# Reading a nanobody interface on a Planctomycetia metallopeptidase, mutation by mutation

An arginine on one of the target's helices is the landmark of this site, with the starting binder's side chains gathered around its long stem and charged tip. The target is a metallopeptidase from Planctomycetia, possibly just one domain of it, and the binder is a 118-residue nanobody (VHH). All structures and outcomes here are computed, and none has been checked by experiment.

Target sequence: MRTDILVLLLLLAGVSEVYSQNGQDRRNSATLEKIAIYQPNSNYRDVKLRGYTIRVNKLLMRGHAELYKQAVDVMDHQLFKIERVLTAEAIRKLQKVVIWLEYEEPHHPCAAYHPGRQWLVDNEMNPDKVKCVEISNAKNFVDWTISQPYMVLHEMAHAYHDQFLPKGFENVGVLKAFQTAIKAGQYQKVLRWNGQEVKHYSTTNQMEYFAEATEAYFGTNDYYPFIRPELELFDPGGARAVEAAWGLMKEK

Starting nanobody: QVKLEESGGGLVQAGGSLRLSCAASGSDFREYDMGWFRQAPGKEREFVADISNIGDDTYYADSVKGRFTIYRDNYKNTVYLQMNSLKPEDTAVYYCNALDVLRGQEYWGQGTQVTVSS

Folding the sequences together gives this model.
Amino acid sequence: MRTDILVLLLLLAGVSEVYSQNGQDRRNSATLEKIAIYQPNSNYRDVKLRGYTIRVNKLLMRGHAELYKQAVDVMDHQLFKIERVLTAEAIRKLQKVVIWLEYEEPHHPCAAYHPGRQWLVDNEMNPDKVKCVEISNAKNFVDWTISQPYMVLHEMAHAYHDQFLPKGFENVGVLKAFQTAIKAGQYQKVLRWNGQEVKHYSTTNQMEYFAEATEAYFGTNDYYPFIRPELELFDPGGARAVEAAWGLMKEK
Amino acid sequence: QVKLEESGGGLVQAGGSLRLSCAASGSDFREYDMGWFRQAPGKEREFVADISNIGDDTYYADSVKGRFTIYRDNYKNTVYLQMNSLKPEDTAVYYCNALDVLRGQEYWGQGTQVTVSS
């Protein structure tokens, strides 16, 4: 029973349509003017994968089954890689984060983490995606994870930063490491996976800084520093901030 | 490696009813979302209905909503499609589908013919 997004907006907007006849045309005209462009939650199927809830758009599963198969294979691999490198406590926390898997949702080209409900509302997106990771385009997810092999870890790092670190995105350790690195300027021109020298994505804000440093520390990033030994030499403050945030024992 | 065998197709007059069955074997039935698709001559195969692996969620194409009901019996490893208020445009070969939602692998039955006469 697929309900158009229109029905969800009517319910959320508090049905204000003026009746034109007794019990007929019971819909409020004002609410009918705002057609929701996102699909209702009934159009999704929850699938458990490695302890995570993957909320899959039924159009992907039933209309594009080969792409769905490829996207599930990639997701399984991405989640396996995360399990191998993070602590059991961190994994238990991340498994609370629902992952939405769309066929094609136009607001983002591939993947995002949604920290705030208001941004979703303002952009006419489903507000139930708040505090969730979204794979907004299954085709791009399958294709782009070739060059971004820790894409899911990147988005999960946003979720971890927002939900599980003291003060969330204002975490003092991460913010200090970010501000120090920006002031030092070393991220302004680095090698990218495609051989070009560009501004590192981590310069965008402390959230992207943490996510990018997380990828480099635990796996392989798409910008230099690509791997942990490079990160430790290039930005030792960032490496220590990642260790502290993810609950690793300093050798130690 | 799940094998699917449809039955219950046939000739029926418009306004009539028919129940399709699809028996699954060779694998754990509870691992699969089950579905029905149909293909009329000269047309692409189209989705009709599906039901989740434990039976708690169903989804229908707009063209059949309110007329068709999918349900499953996990004890009998069988999914059913109850088709009511049949129309000539429902004439097609109906295919059973099993989807391993964890791996995205699909399995198909051989199809059963449904013909609705005016």
């Amino acid at each position: 029973m697929r309900t158009d997004i229109l029905v969800l907006l009517l319910l959320l907007a508090g049905v204000s349509e003026v009746y034109s006849q007794n019990g007929q045309d019971r819909r409020n005209s004002a609410t009918l003017e705002k057609i929701a462009i996102y699909q209702p939650n009934s159009n999704y199927r929850d699938v458990k994968l490695r302890g995570y809830t993957i909320r899959v758009n039924k159009l992907l599963m039933r209309g594009h089954a080969e792409l769905y198969k490829q996207a599930v294979d990639v997701m399984d691999h991405q989640l396996f890689k995360i399990e191998r490198v993070l602590t059991a406590e961190a994994i238990r926390k991340l498994q609370k984060v629902v992952i939405w898997l769309e066929y094609e949702e136009p607001h983002h080209p591939c993947a995002a983490y949604h920290p705030g409900r208001q941004w979703l509302v303002d952009n006419e997106m489903n507000p139930d995606k708040v505090k969730c990771v979204e794979i907004s385009n299954a085709k791009n997810f399958v294709d782009w994870t070739i060059s971004q092999p820790y894409m899911v870890l990147h988005e999960m790092a946003h979720a971890y930063h927002d939900q599980f670190l003291p003060k969330g995105f204002e975490n003092v350790g991460v913010l200090k490491a970010f501000q120090t690195a920006i002031k030092a300027g070393q991220y302004q021109k680095v090698l990218r996976w495609n051989g070009q020298e560009v501004k590192h994505y981590s310069t965008t804000n402390q959230m992207e800084y943490f996510a990018e440093a997380t990828e480099a520390y635990f796996g392989t990033n798409d910008y230099y520093p690509f791997i942990r030994p490079e990160l430790e030499l290039f930005d030792p403050g960032g490496a220590r901030a990642v260790e502290a945030a993810w609950g690793l024992m300093k050798e130690k | 490696q799940v094998k699917l065998e449809e039955s219950g197709g046939g000739l029926v007059q418009a306004g009539g009813s028919l129940r399709l069955s699809c028996a699954a074997s060779g694998s754990d039935f509870r691992e699969y979302d089950m579905g029905w698709f149909r293909q009329a001559p000269g047309k692409e195969r189209e989705f009709v209905a599906d039901i989740s692996n434990i039976g708690d969620d169903t989804y229908y194409a707009d063209s059949v909503k309110g007329r068709f009901t999918i349900y499953r019996d996990n004890y009998k490893n069988t999914v059913y499609l109850q088709m009511n208020s049949l129309k000539p445009e429902d004439t097609a070969v109906y295919y059973c589908n099993a989807l391993d939602v964890l791996r995205g692998q699909e399995y198909w039955g051989q199809g059963t013919q449904v013909t609705v006469s005016s």

Numbering runs sequentially along each chain, with no antibody scheme. The arginine is target R62, which forms a salt bridge with binder D50 and a hydrogen bond with N97, while F47 and L99 rest against it. The target's helices also present K58, M61, Y68 and K69, and its strands supply R45, V47 and L49.

Mutations are always in the binder. Each variant is compared with the template, meaning the best design up to that point.

## 1. R103K

R103, in CDR3, only grazes target K69, V72 and D73.

Predicted affinity increases, and K103 joins the template. The lysine brushes K69 and V72 and no longer reaches D73. The charge is unchanged and no new bond appears, so the contacts offer little explanation, though a slimmer side chain may fit this edge more easily.

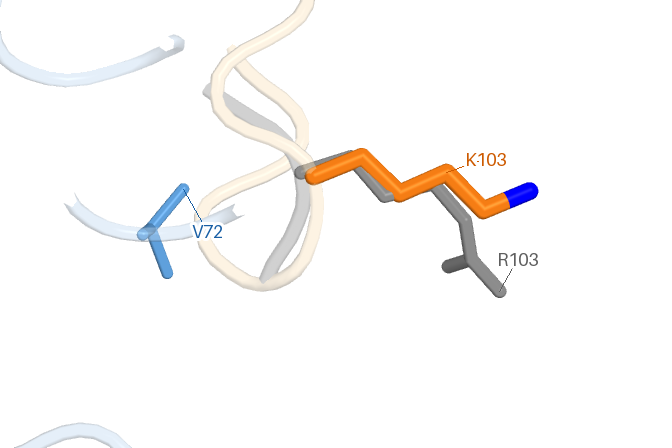
R103K near target V72, with the old side chain in gray, the new one in orange and the target in blue. Throughout, dashed lines are the polar contacts of just the one model drawn; the text follows the consensus of the predictions, so the two can differ.

## 2. Y59L

The ring of Y59, in CDR2, lies against target K58.

Predicted affinity decreases sharply, so the tyrosine stays. The variant has no reliable docked position from which to read contacts. A flat aromatic face is a good partner for a lysine's long side chain, and the shorter, branched leucine is probably a poor substitute.

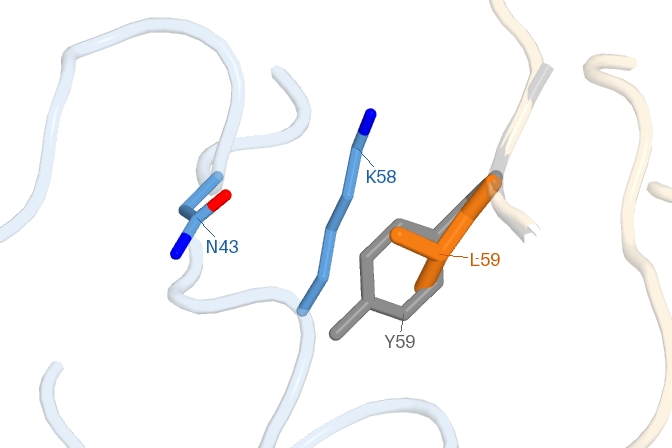
Y59L laid onto the earlier design's pose, with target N43 and K58.

## 3. G35S, D50S and V101K

G35, in CDR1, makes glancing contact with target R62. D50, in CDR2, presses against that arginine and forms a salt bridge with it. V101, in CDR3, nestles against target V47 and M61 and hydrogen bonds through its backbone to Y68.

The result is a large decrease in predicted affinity, and all three are discarded. The complex cannot be modelled with confidence. Serine at 50 removes a countercharge for R62, lysine at 101 brings charge to a greasy patch, and serine at 35 may crowd the arginine. Any of these could be responsible.

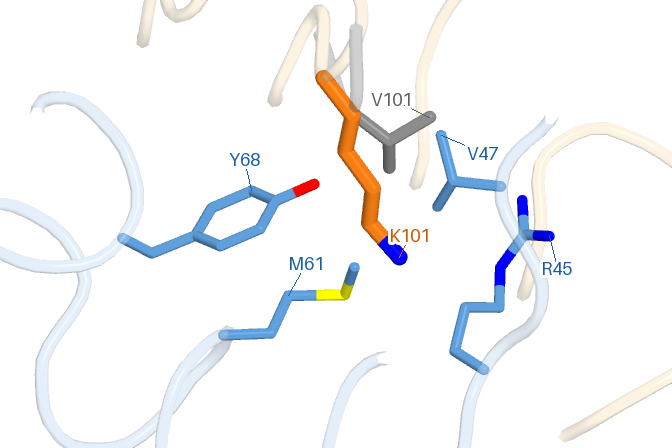
V101K laid onto the earlier design's pose, with target R45, V47, M61 and Y68.

## 4. L102D

L102, in CDR3, skims target V47, K48, L49 and V72.

With aspartate here, predicted affinity decreases, and leucine is kept. D102 still brushes V47, K48 and V72, but it loses L49 and makes no salt bridge with K48. This surface is mostly nonpolar, so the carboxylate likely gives up some water without gaining a partner.

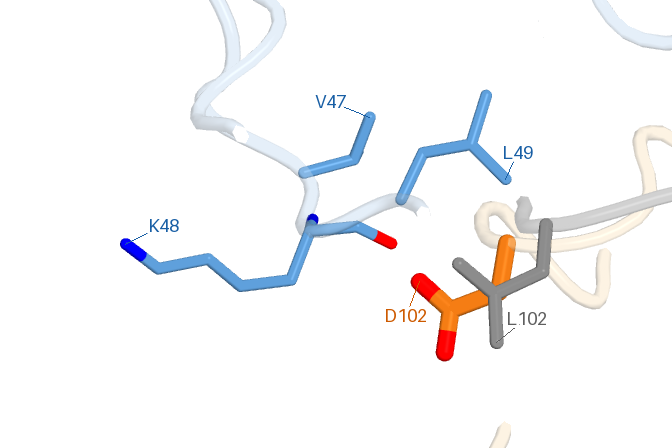
L102D beside target V47, K48 and L49.

## 5. L99Y

L99, in CDR3, is tucked against target M61 and R62.

Predicted affinity decreases steeply, leaving the template unchanged. No dependable pose emerges. Leucine suits a methionine and the hydrocarbon part of an arginine, and the likely problem is that a longer, rigid tyrosine cannot fit the same space.

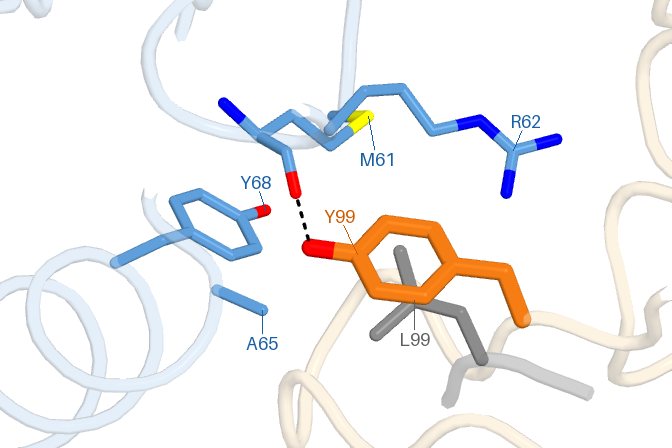
L99Y with target M61, R62, A65 and Y68.

## 6. S52N

In the current template, S52 of CDR2 makes only light contact with target R45.

This variant increases predicted affinity and becomes the template. N52 now sits firmly against R45. The extra reach of asparagine plausibly fills a gap while keeping a polar group beside the charged arginine.

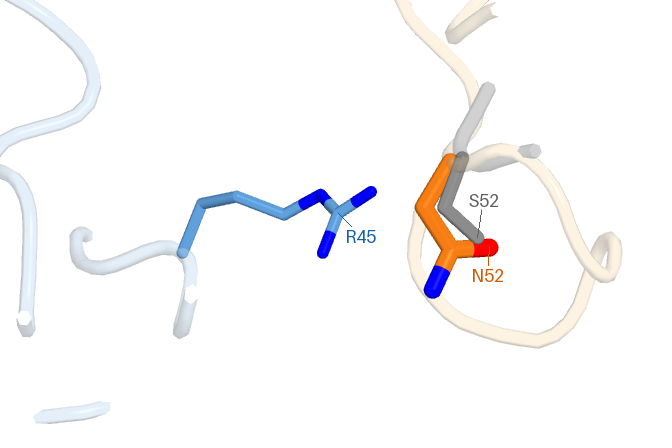
S52N next to target R45.

## 7. E106F

E106, in CDR3, forms a salt bridge with target R62 and rests on A65.

A large decrease in predicted affinity follows, and the mutation is dropped. F106 lies against target M61 and A65, and binder Y59 picks up contacts with N43 and R62. However, D50 loses both its packing and its salt bridge with R62, and N97 loses its hydrogen bond. The bulky ring appears to disturb the arrangement around the arginine, at a cost the new contacts do not repay.

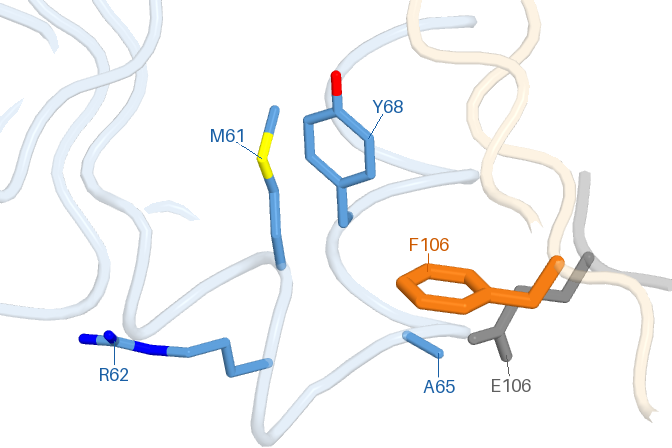
E106F with target M61, R62, A65 and Y68.

## 8. T58Y, Y59F and Q105N

In CDR2, binder T58 lightly touches target K58, and Y59 leans on the same lysine. Q105, in CDR3, hydrogen bonds to target K69.

Together, these mutations decrease predicted affinity, and none is carried forward. Binder Y58 makes a backbone hydrogen bond to K58, F59 lies against N43 and K58, and N105 keeps the bond to K69. Framework F37 gains contact with R62, while E106 loses its salt bridge to it. The contacts give no clear explanation, and no single mutation can be blamed.

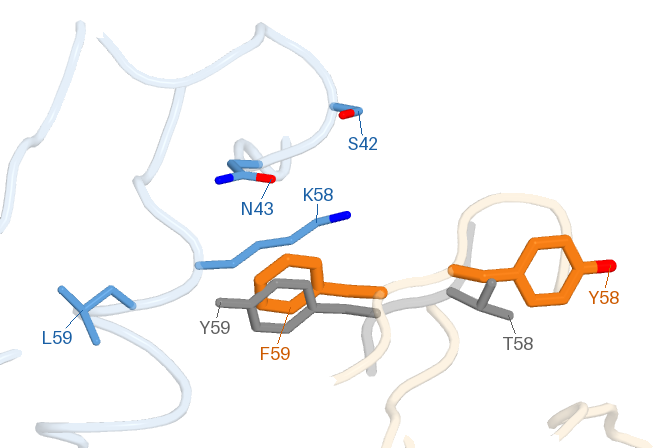
Y59F and T58Y with target S42, N43, K58 and L59.

## 9. E106S

The template's E106 still pairs with target R62 and rests against A65.

Predicted affinity increases, so the template takes S106. The serine has no consistent contact with the target, which means the contacts alone do not explain the gain. Since D50 already offers R62 a countercharge, another carboxylate may cost more in crowding and lost hydration than it returns. A modelled salt bridge is not automatically worth keeping.

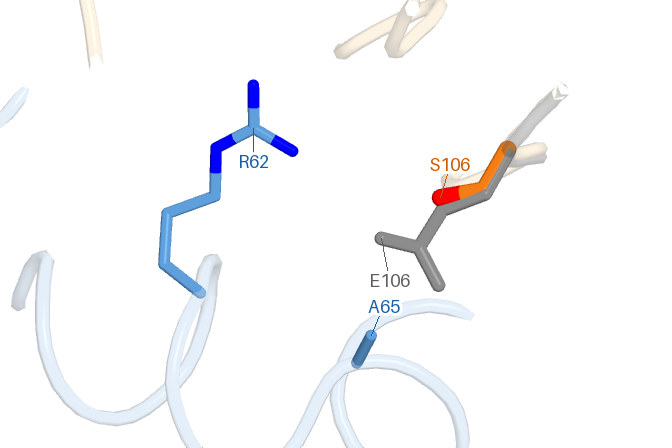
E106S near target R62 and A65.

## 10. T58D

Binder T58 is only just in contact with target K58.

For this variant predicted affinity decreases, and threonine remains. D58 touches the lysine just as lightly and forms no salt bridge. The contacts reveal no cause, although threonine generally suits an extended backbone better than aspartate does.

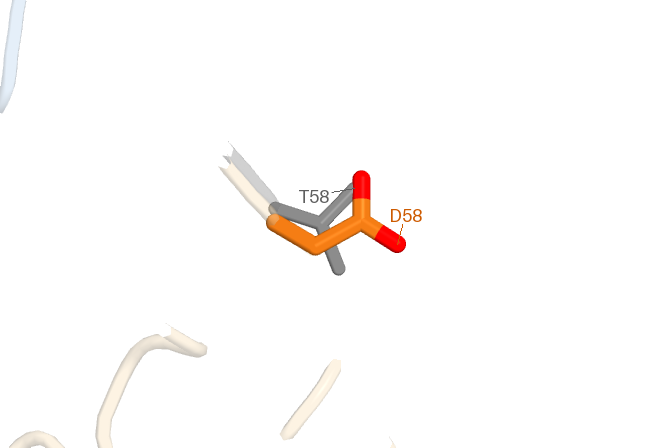
T58D, with no target residue close enough to be drawn.

## 11. Y59L

Y59 still lies along target K58, now in a template that also carries N52 and S106.

Leucine again brings a large decrease in predicted affinity and is rejected. This time a pose is available, and binder L59 does rest on K58. Simply touching the lysine seems insufficient, and both leucine variants suggest that tyrosine's broad ring is what matters.

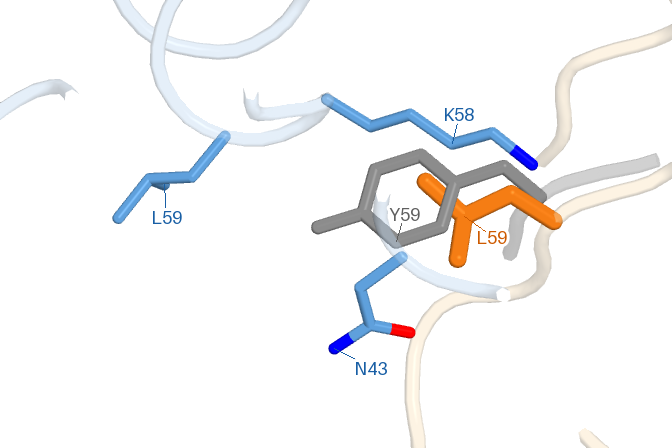
Y59L with target N43, K58 and L59.

## 12. D50E, D57N and G104H

In CDR2, D50 holds target R62 through packing and a salt bridge, and D57 pairs with target K58. G104, in CDR3, passes close to target A65, Y68, K69 and V72.

Predicted affinity decreases greatly, and the template stands. The nanobody docks differently, with E50 forming salt bridges to K58 and R62 and N57 making no lasting contact. H104 lies against K69 and makes a backbone-to-backbone hydrogen bond with target E66. The longer acid or the bulky histidine may be incompatible with the earlier pose, but their effects cannot be separated from each other or from D57N.

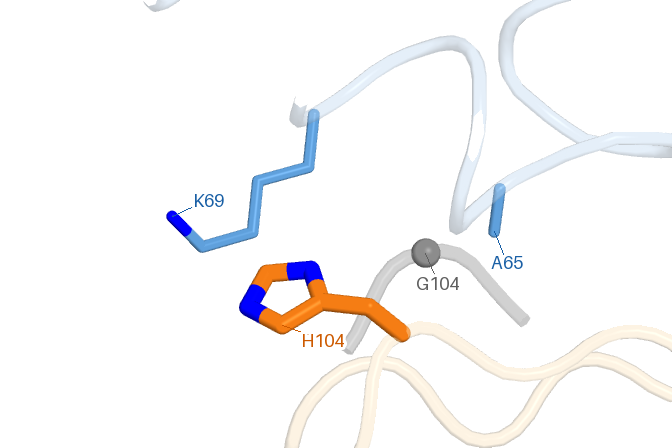
G104H with target A65 and K69, the old binder laid onto the new pose.

## 13. S106D

S106 has no persistent contact with the target.

Aspartate decreases predicted affinity by a wide margin, so serine stays. D106 just brushes target A65 and does not recover the salt bridge that glutamate made with R62. An unpaired charge beside a nonpolar residue is a plausible penalty. With serine ahead of glutamate, aspartate and phenylalanine, this position seems to prefer something small and neutral.

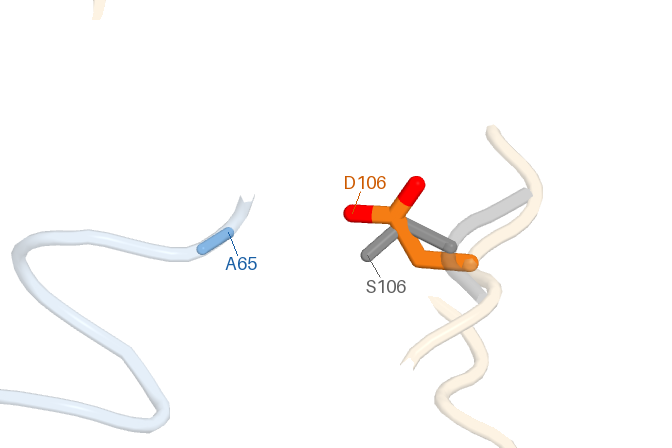
S106D beside target A65.

## 14. G104A

G104 sits within grazing distance of target A65, Y68, K69 and V72.

Adding a methyl group decreases predicted affinity, and glycine is retained. A104 presses against Y68 and K69, while binder Q105 loses its hydrogen bond to K69. The loop may need glycine's small size or backbone freedom to lie close to this helix, which would also fit the histidine-containing variant.

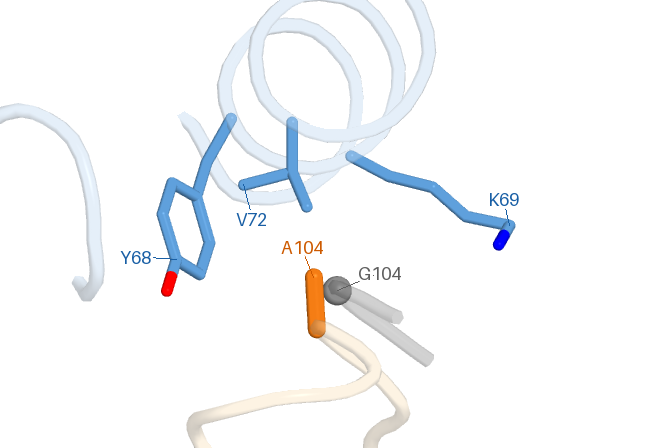
G104A with target Y68, K69 and V72.

## 15. E31K, I54K and D57S

Neither E31 in CDR1 nor I54 in CDR2 keeps a regular contact with the target. D57 forms a salt bridge with target K58.

Predicted affinity increases, and all three mutations enter the template. Neither new lysine settles on the target. S57 hydrogen bonds to K58, and binder Y59 gains contact with N43. The smaller serine may let CDR2 seat better, but the credit belongs to the set. Simple charge attraction is an unlikely explanation, since the binder becomes more positive against an already basic site.

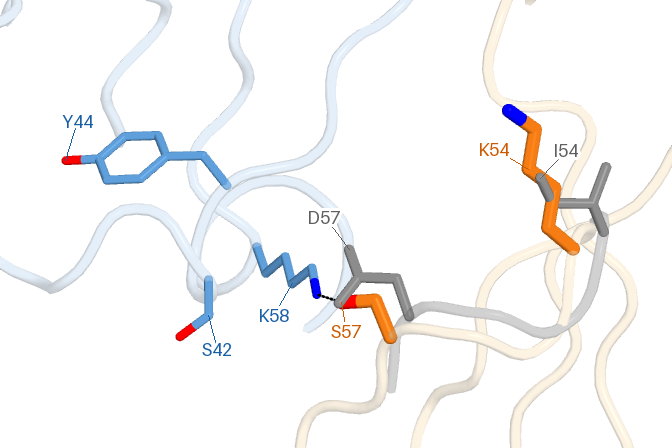
D57S and I54K with target S42, Y44 and K58.

## The best design

Variant 15 is the best overall, carrying E31K, S52N, I54K, D57S, R103K and E106S. Its predicted affinity is far higher than that of the starting nanobody, and its interface is modelled with confidence.

Final nanobody: QVKLEESGGGLVQAGGSLRLSCAASGSDFRKYDMGWFRQAPGKEREFVADINNKGDSTYYADSVKGRFTIYRDNYKNTVYLQMNSLKPEDTAVYYCNALDVLKGQSYWGQGTQVTVSS

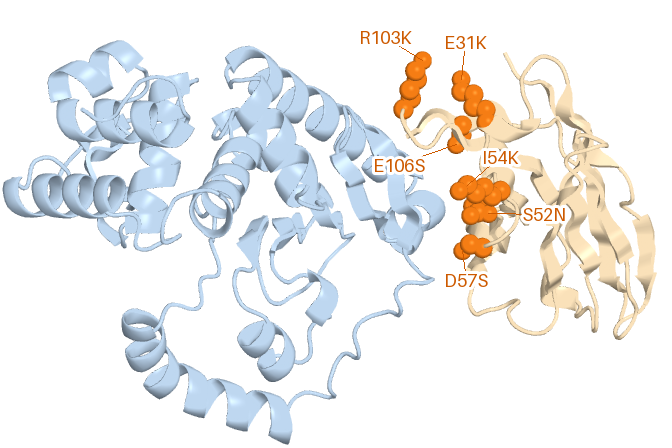
The whole final complex, with the target in pale blue, the binder in pale orange and side chains that differ from the start as orange spheres.

## What this target wants from a binder

The predictions favor an intact cradle for target R62, with D50 supplying the charge, N97 a hydrogen bond, and F47 and L99 the packing. Target R45 takes polar partners: a salt bridge from D33, a hydrogen bond from N53 and close contact from N52. Target K58 is best served by tyrosine at binder position 59, which also reaches target N43 and L59, with S57 hydrogen bonding alongside. Several of these roles rest on the modelled structure alone, since F47, D33, N53 and N97 are never mutated, and positions 50 and 57 change only in combination with others.

In CDR3, the predictions favor aliphatic side chains at 99, 101 and 102 to cover target M61, V47 and L49, although V101 is not tested by itself. They also favor lysine over arginine at 103, glycine at 104 beside the Q105 bond to target K69, and a small neutral residue at 106.

The changes to avoid are aromatic bulk at 99 or 106, leucine at 59, even a methyl group at 104, and aspartate at 58, 102 or 106. Although the site is rich in arginine and lysine, the predictions favor a few well-placed acids supported by close packing, and every variant that adds a negative charge decreases predicted affinity.